Tuning a nanobody against a ribonuclease P protein

The target was the protein component of ribonuclease P from Bacteroidota, possibly a single domain of it: MVKKLTLGKEERLKSRKLIDQLFKEGRSFTVFPFRVYYLFPPAQAPRSNHALLQFGVGVSTRNFKHAVDRNRVKRLIREAYRLQKTPFQELVQSRRSPVAVFVIYTGKELPTYAVVSEKIAVILKRLIKTADEIPPSVA

The starting design was a nanobody of 116 residues: QVQLQESGGGLVQPGGSLRLSCAASGDISSYLLAGWYRQSPGKQRELVATILDDGYTIHVYSVKGRFTISRENAKNAWYLQMNSLKPEDTGVYYCHAQSKGARQSWGQGTQVTVSS

Here is the predicted structure of the unmutated complex.
């Protein structure tokens, strides 16, 4: 059985309001060179048109002056996430508990995909354990 | 890339038990996680249980206390012990593994039917 690994528009964290809430009320941790923010559940129960798991990506403009370089880093992060998200995504779905995640690359150099893929795996493993510790949301 | 083969499915009465096995064709000791998914008729595939490379286990709420995932790296295998089976556990069960390089492997599935 071959599964198609996609990252749809409804899975991408784009709402400024939810991102601001994430930074104000969310929790965070570091997996160098990434800083990760997350919130369970989001206060704005954004439903119907968005997936339960929303994922956003940032790159420090202080460390990367050119948009092309920032976009390249973001694409590496999104690709690594797209290929590895399924266990976390399925856990979130089975618990019916919305979650927003925002990952910021804080490194000073362009990373290799190998490094990004490795660190995204560590981030996702930690998020999985965090989600498992929280009781399922009441439907 | 490893190949996965499930075994142990079958027909069982409510309240019964089954033990599913997943055999891998190669070394799985470096894999990030291994697990079990299921698909019931007319429904989407769902996670059942996962075991991480450090031994941490995760069971979805609907199977906690009834199902137990375990892993034997020496045999390149992992298992799902299913106790107190209910009709809603009926479906095709797939084993799954993911390497640290994001490569995923899936079994072909084994049928579990819980019916009186």

Residues are numbered sequentially along each chain, without an antibody numbering scheme. Every structure and every change in binding described here was predicted, and none was measured.

The site lay mainly on two helical stretches of the target, L83 to R95 and S117 to D132. It mixed hydrophobic residues such as P87, L91 and A121 with charged ones such as E90, K125, K129 and D132. The nanobody's CDR2 loop faced the target's K125 to D132, CDR3 reached L83 and Q84, and CDR1 and the framework covered much of the rest. In each round, a script made substitutions in the nanobody, and the variant was compared with the baseline, the best design up to that point.

Round 1 combined Y56K in CDR2 with A102G in CDR3. Predicted binding improved, and the variant became the baseline. Y56 had rested against the target's K129 and D132, with a hydrogen bond to D132. Lysine kept both contacts and formed a salt bridge instead, a natural match for an aspartate. A102 had leaned on the target's L83 and Q84, whereas glycine only grazed the surface. Two backbone hydrogen bonds also appeared, from the binder's H59 to the target's R95 and from its G101 to S117, although its Q98 packed less against Q84. The charge pair, a more pliable loop, or both may have helped.

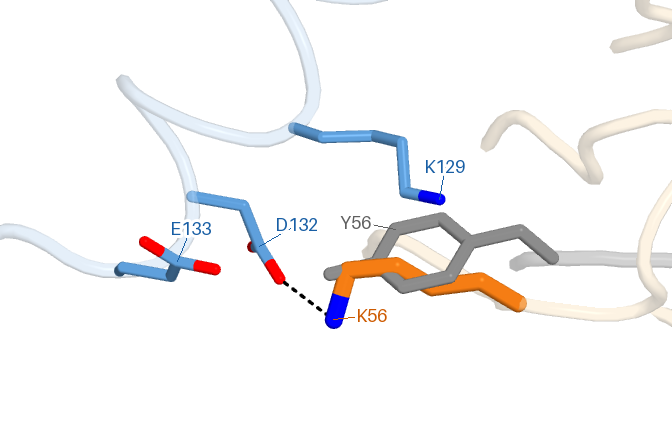
Y56K beside the target's K129, D132 and E133, with the old side chain in gray, the new one in orange and target residues in blue. Only one of the repeated predictions is pictured each time, with dashes for its possible hydrogen bonds; some don't hold up in repeat predictions, and the text doesn't count them.

Round 2 brought A34M in CDR1, with Q98T and R103P in CDR3. The predicted effect was positive, and all three were carried forward. Positions 34 and 103 had no lasting contact with the target before or after, and Q98 traded a hydrogen bond to the target's Q84 for threonine's faint contact with P87 and A121. The gains were nearby: the binder's H96 settled against P87, and G101 made a backbone-to-backbone hydrogen bond with E118. Its Q104 lost a bond to the L83 backbone but came to rest on Q84. Proline restricts a backbone, so CDR3 may have been held in a better shape, though no substitution was tested alone.

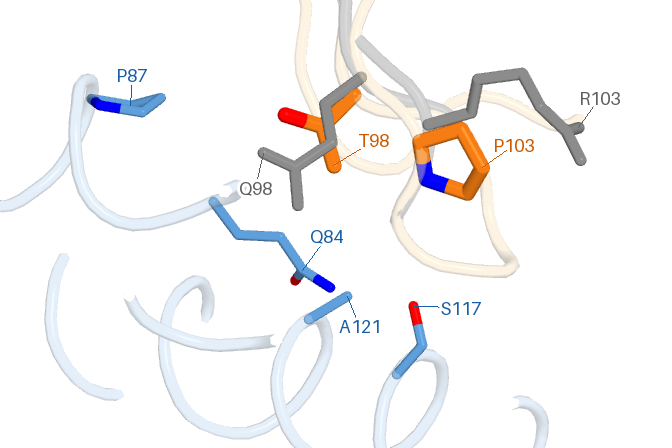
Q98T and R103P, shown with the target's Q84, P87, S117 and A121.

Round 3 tried G102A and Q104R, both in CDR3, and predicted binding was sharply reduced. The model could not place the variant with confidence, leaving no new contacts to read. In the baseline, Q104 lay against the target's Q84 and hydrogen-bonded to its backbone. A longer, charged arginine may have been unable to do the same, or the restored methyl group at 102 may have cramped the loop.

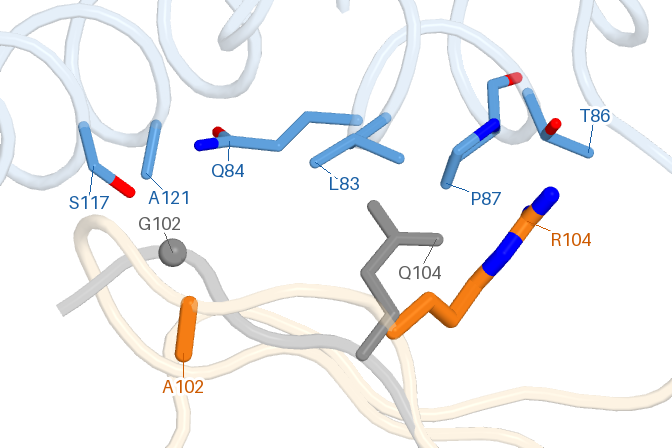
Q104R and G102A laid onto the baseline's pose, near the target's L83, Q84, P87 and A121.

In round 4, L32I in CDR1 was paired with I58V in CDR2. This variant was much less likely to bind, by the model. Yet I32 still met the target's A121 and K125, as leucine had, and V58 kept the contact with D132 while also touching L91. The contacts do not explain the drop, even though both swaps would usually be called conservative.

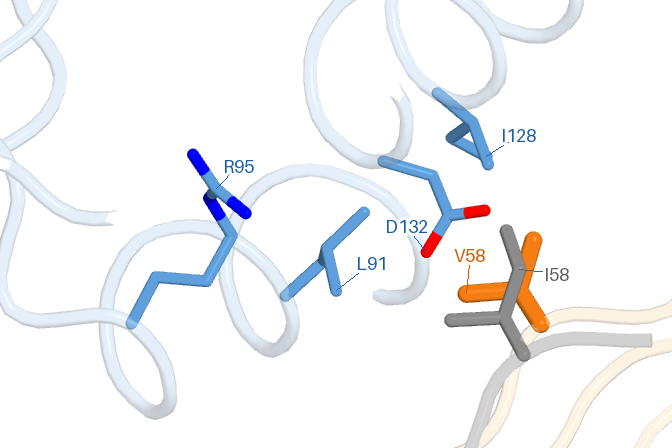
I58V among the target's L91, R95, I128 and D132.

Round 5 put D54G in CDR2 and G101N in CDR3, with a strongly negative predicted effect. D54 had formed a salt bridge with the target's K129, and glycine offered nothing in its place. N101 kept the backbone hydrogen bond to S117 but lost the one to E118. The binder's L33 gained a contact with the target's I128, which evidently did not make up for the changes. Either lost polar interaction could have been costly.

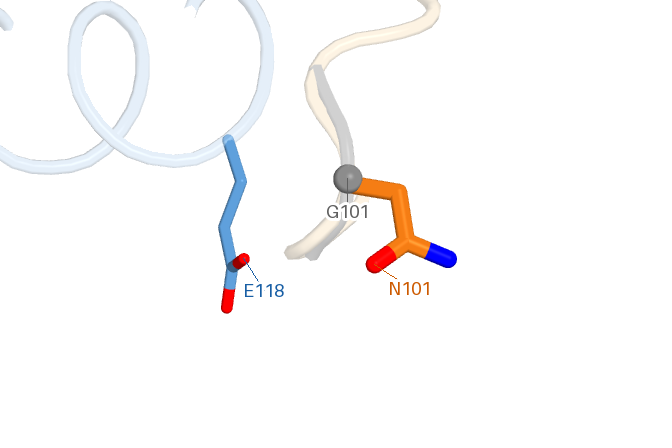
G101N next to the target's E118.

Round 6 made I58V in CDR2 along with K100H and Q104I in CDR3. Predicted binding fell a long way. V58 again touched the target's L91 and D132, and position 100 remained at the fringe, brushing E118 and V122 instead of E118 and A121. Isoleucine at 104 has no side-chain group for hydrogen bonding, and it lost hold of the target's Q84 altogether. The binder's G101 also lost its bond to E118. A loosened CDR3 is a plausible cause, but I58V had now appeared in both this variant and that of round 4.

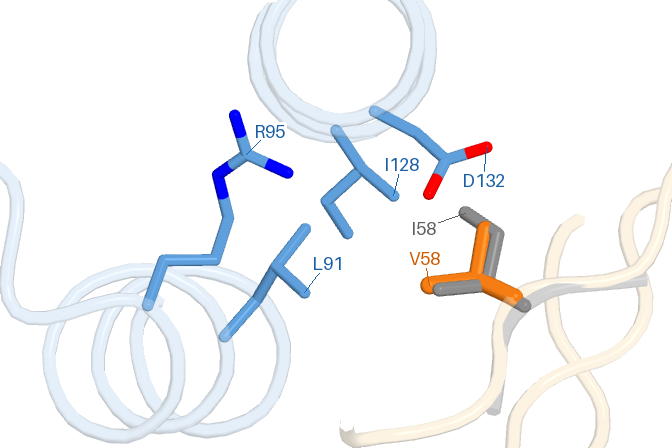
I58V with the target's L91, R95, I128 and D132 around it.

The substitutions in round 7 were L52W and I58K, both in CDR2. The model rated binding far less likely and found no reliable arrangement for the complex. L52 had lain along the target's K129, and I58 against D132. Tryptophan may have been too bulky for its space. Lysine might seem a good partner for D132, but position 58 also sat near the target's L91 and I128, where a charge could be hard to accommodate.

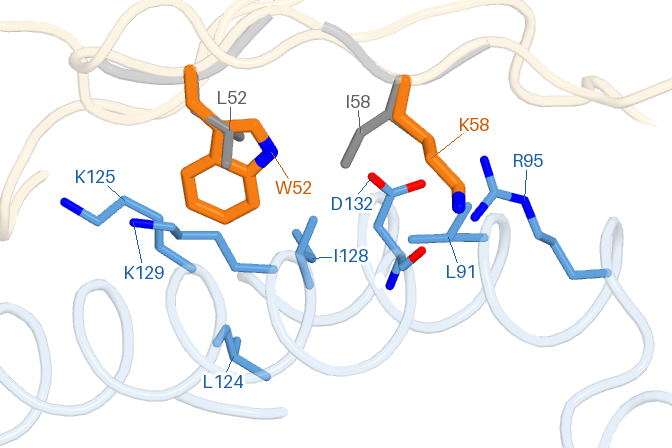
I58K and L52W laid onto the baseline's pose, facing the target's L91, K125, I128, K129 and D132.

Round 8 introduced S30K in CDR1 and G101K in CDR3. Predicted binding was improved, and this became the new baseline. Position 30 stayed clear of the target, and K101 made the same backbone hydrogen bonds to S117 and E118 that glycine had. A lysine near the acidic E118 could offer some electrostatic attraction, but no salt bridge was seen, so the contacts leave the gain unexplained. They did show that those backbone bonds could survive without a glycine.

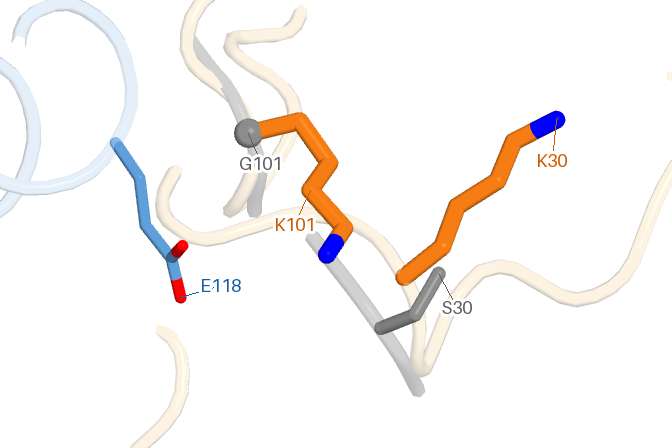
G101K and S30K, with the target's E118 drawn.

Round 9 tested I58F in CDR2 with G102I in CDR3, and the predicted effect was heavily negative. No trustworthy model of the complex emerged. In this baseline, I58 fitted against the target's L91 and D132, while G102 skimmed Q84, S117 and A121. Both substitutions added bulk, so crowding at either spot is a reasonable guess.

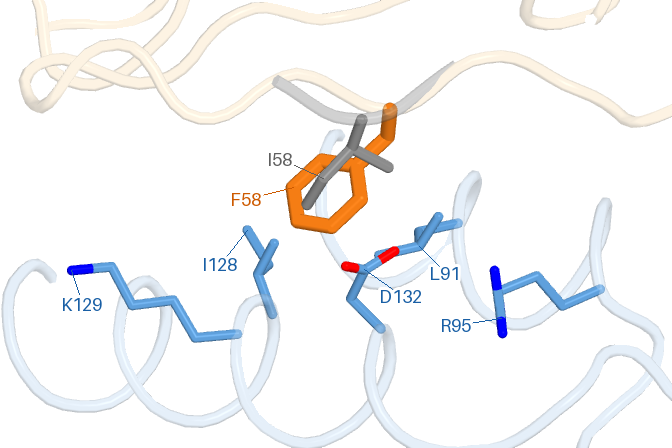
I58F beside the target's L91, R95, I128, K129 and D132.

Round 10 exchanged two CDR2 residues through L52I and I58L. Predicted binding was greatly reduced, and the variant's position on the target was uncertain. L52 had nestled against the target's K125 and K129, whose long hydrocarbon stems can serve as a hydrophobic surface. Leucine and isoleucine have the same atoms and differ in where they branch, which suggests that shape mattered at one or both positions.

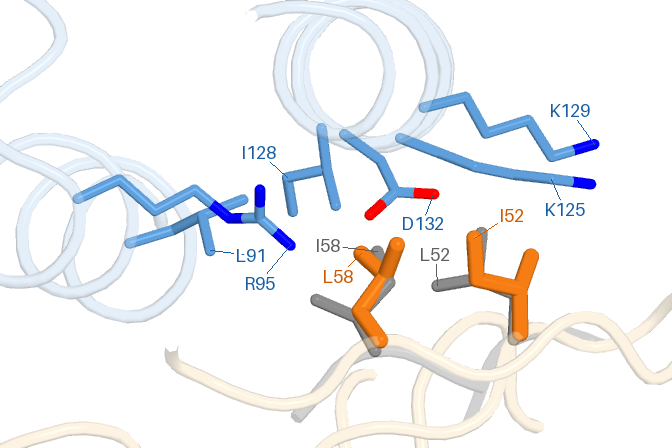
I58L and L52I opposite the target's L91, K125, I128, K129 and D132.

For round 11, L32I in CDR1 was joined by G102K in CDR3. By the model, the variant was far less likely to bind. This time I32 lost the target's K125 and only brushed A121, and K102 found no stable partner. Its neighbours also let go: the binder's K101 lost its bond to S117, and Q104 came away from Q84. A side chain at 102 may have displaced the loop, on top of the weaker CDR1 contact.

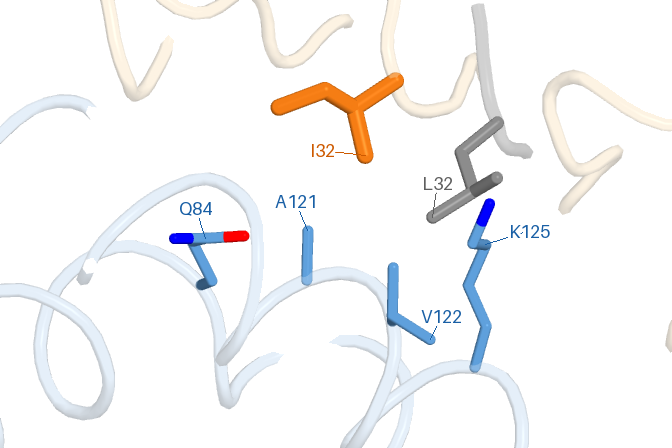
L32I near the target's Q84, A121, V122 and K125.

Round 12 paired K56H in CDR2 with G102F in CDR3, and predicted binding dropped steeply. Histidine, shorter than lysine and mostly neutral, made a hydrogen bond to the target's D132 but gave up the salt bridge and the packing against K129 and D132. F102 made no persistent contact. The binder's K100 moved against E118, but K101 and Q104 lost the same interactions as in round 11, hinting that a large residue at 102 disturbed CDR3.

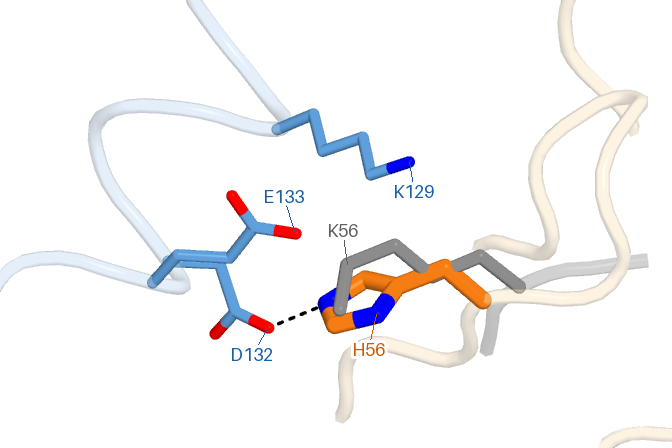
K56H alongside the target's K129, D132 and E133.

Round 13 made K56R and T57L in CDR2 and G102S in CDR3. The predicted effect was large and negative. Arginine kept the contacts of lysine and added a salt bridge to the target's E133. L57, like threonine, only grazed D132, and S102 lost glycine's light touch on the target. Elsewhere, the binder's L52 shifted from K125 to I128, D53 pressed against K125 and K100 against E118, while its L33 and Y37 lost the target's P87 and E90. The nanobody may have tilted away from that helix, and the extra salt bridge did not rescue it.

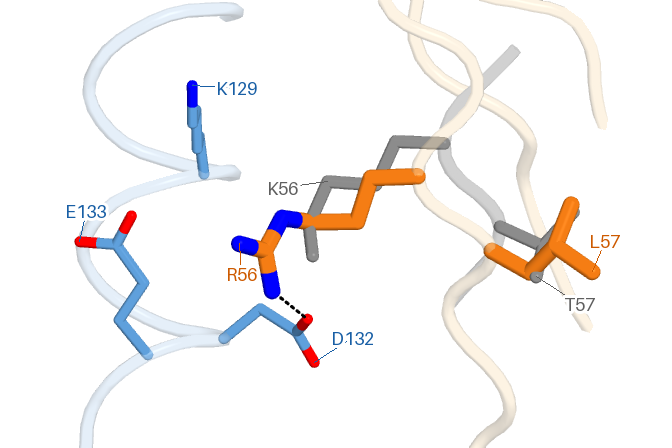
K56R and T57L with the target's K129, D132 and E133.

In round 14, I58R in CDR2 came with H96S in CDR3. Predicted binding was much reduced, with no dependable placement of the nanobody. Arginine brought length and charge to a position that had rested on the target's L91 and D132, and serine removed the ring that had covered P87. Either could have spoiled the fit.

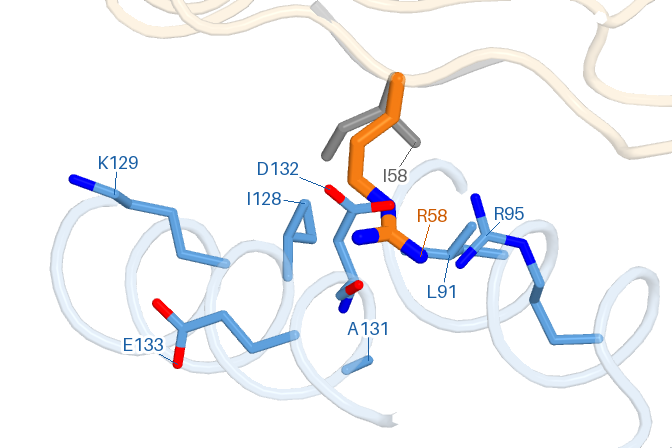
I58R laid onto the baseline's pose, among the target's L91, R95, I128 and D132.

Round 15 combined L32Y in CDR1 with D54T and T57V in CDR2. The variant was judged much less likely to bind, and the model could not settle on a complex. Tyrosine needed more room than L32 had occupied against the target's A121 and K125, and neutral threonine could not replace the salt bridge from D54 to K129. T57 had made only marginal contact with D132, so it is the least obvious suspect, though it cannot be cleared.

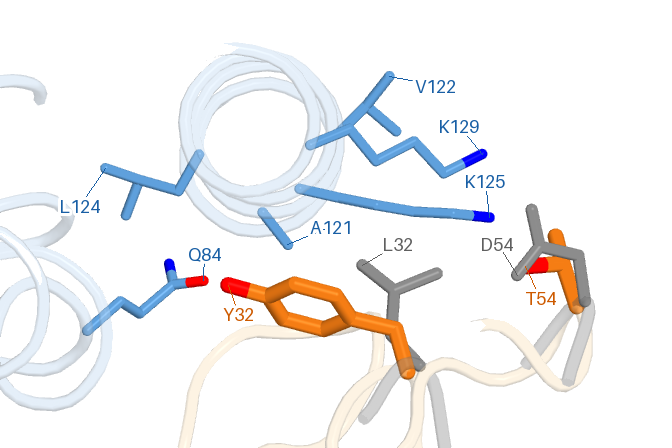
L32Y and D54T near the target's A121, V122, K125 and K129.

Round 16 made L52T and D54T in CDR2. Predicted binding was severely reduced, and the binding arrangement was unresolved. Both original residues had engaged the target's K129, leucine along its side and aspartate at its charged tip. Two short, neutral threonines would probably have supplied neither interaction.

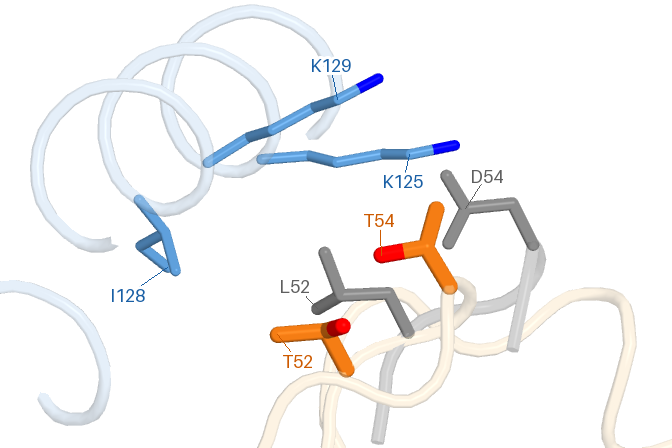
L52T and D54T facing the target's K125, I128 and K129.

The best design overall came from round 8. It carried S30K, A34M, Y56K, Q98T, G101K, A102G and R103P, its interface was modelled with confidence, and its predicted binding was far better than that of the start.

Its sequence was: QVQLQESGGGLVQPGGSLRLSCAASGDISKYLLMGWYRQSPGKQRELVATILDDGKTIHVYSVKGRFTISRENAKNAWYLQMNSLKPEDTGVYYCHATSKKGPQSWGQGTQVTVSS

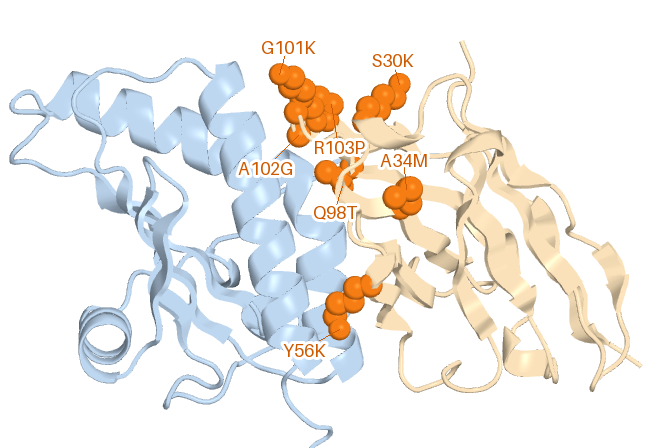
The final complex, with the target in pale blue, the nanobody in pale orange and side chains that differ from the start as orange spheres.

Because substitutions always came in groups, the lessons are patterns and do not prove the worth of any one residue. The predictions favor matching the target's charges through CDR2, with the binder's D53 opposite K125, D54 opposite K129 and K56 opposite D132. Around these they favor aliphatic side chains of particular shapes: L32 against the target's A121 and K125, L52 along K125 and K129, and I58 against L91 and D132. The binder's L33, Y37, L47 and H96 completed the cover over the target's P87, E90 and L91. In CDR3, the model preferred designs with glycine at 102, glutamine at 104 to reach the target's Q84, and lysine at 101 with its backbone bonded to S117 and E118.

The predictions argue against adding a side chain at 102, removing the acid at 54, or replacing the glutamine at 104. They also discourage changes at 32, 52 and 58, where even close chemical relatives appeared only in variants with much weaker predicted binding.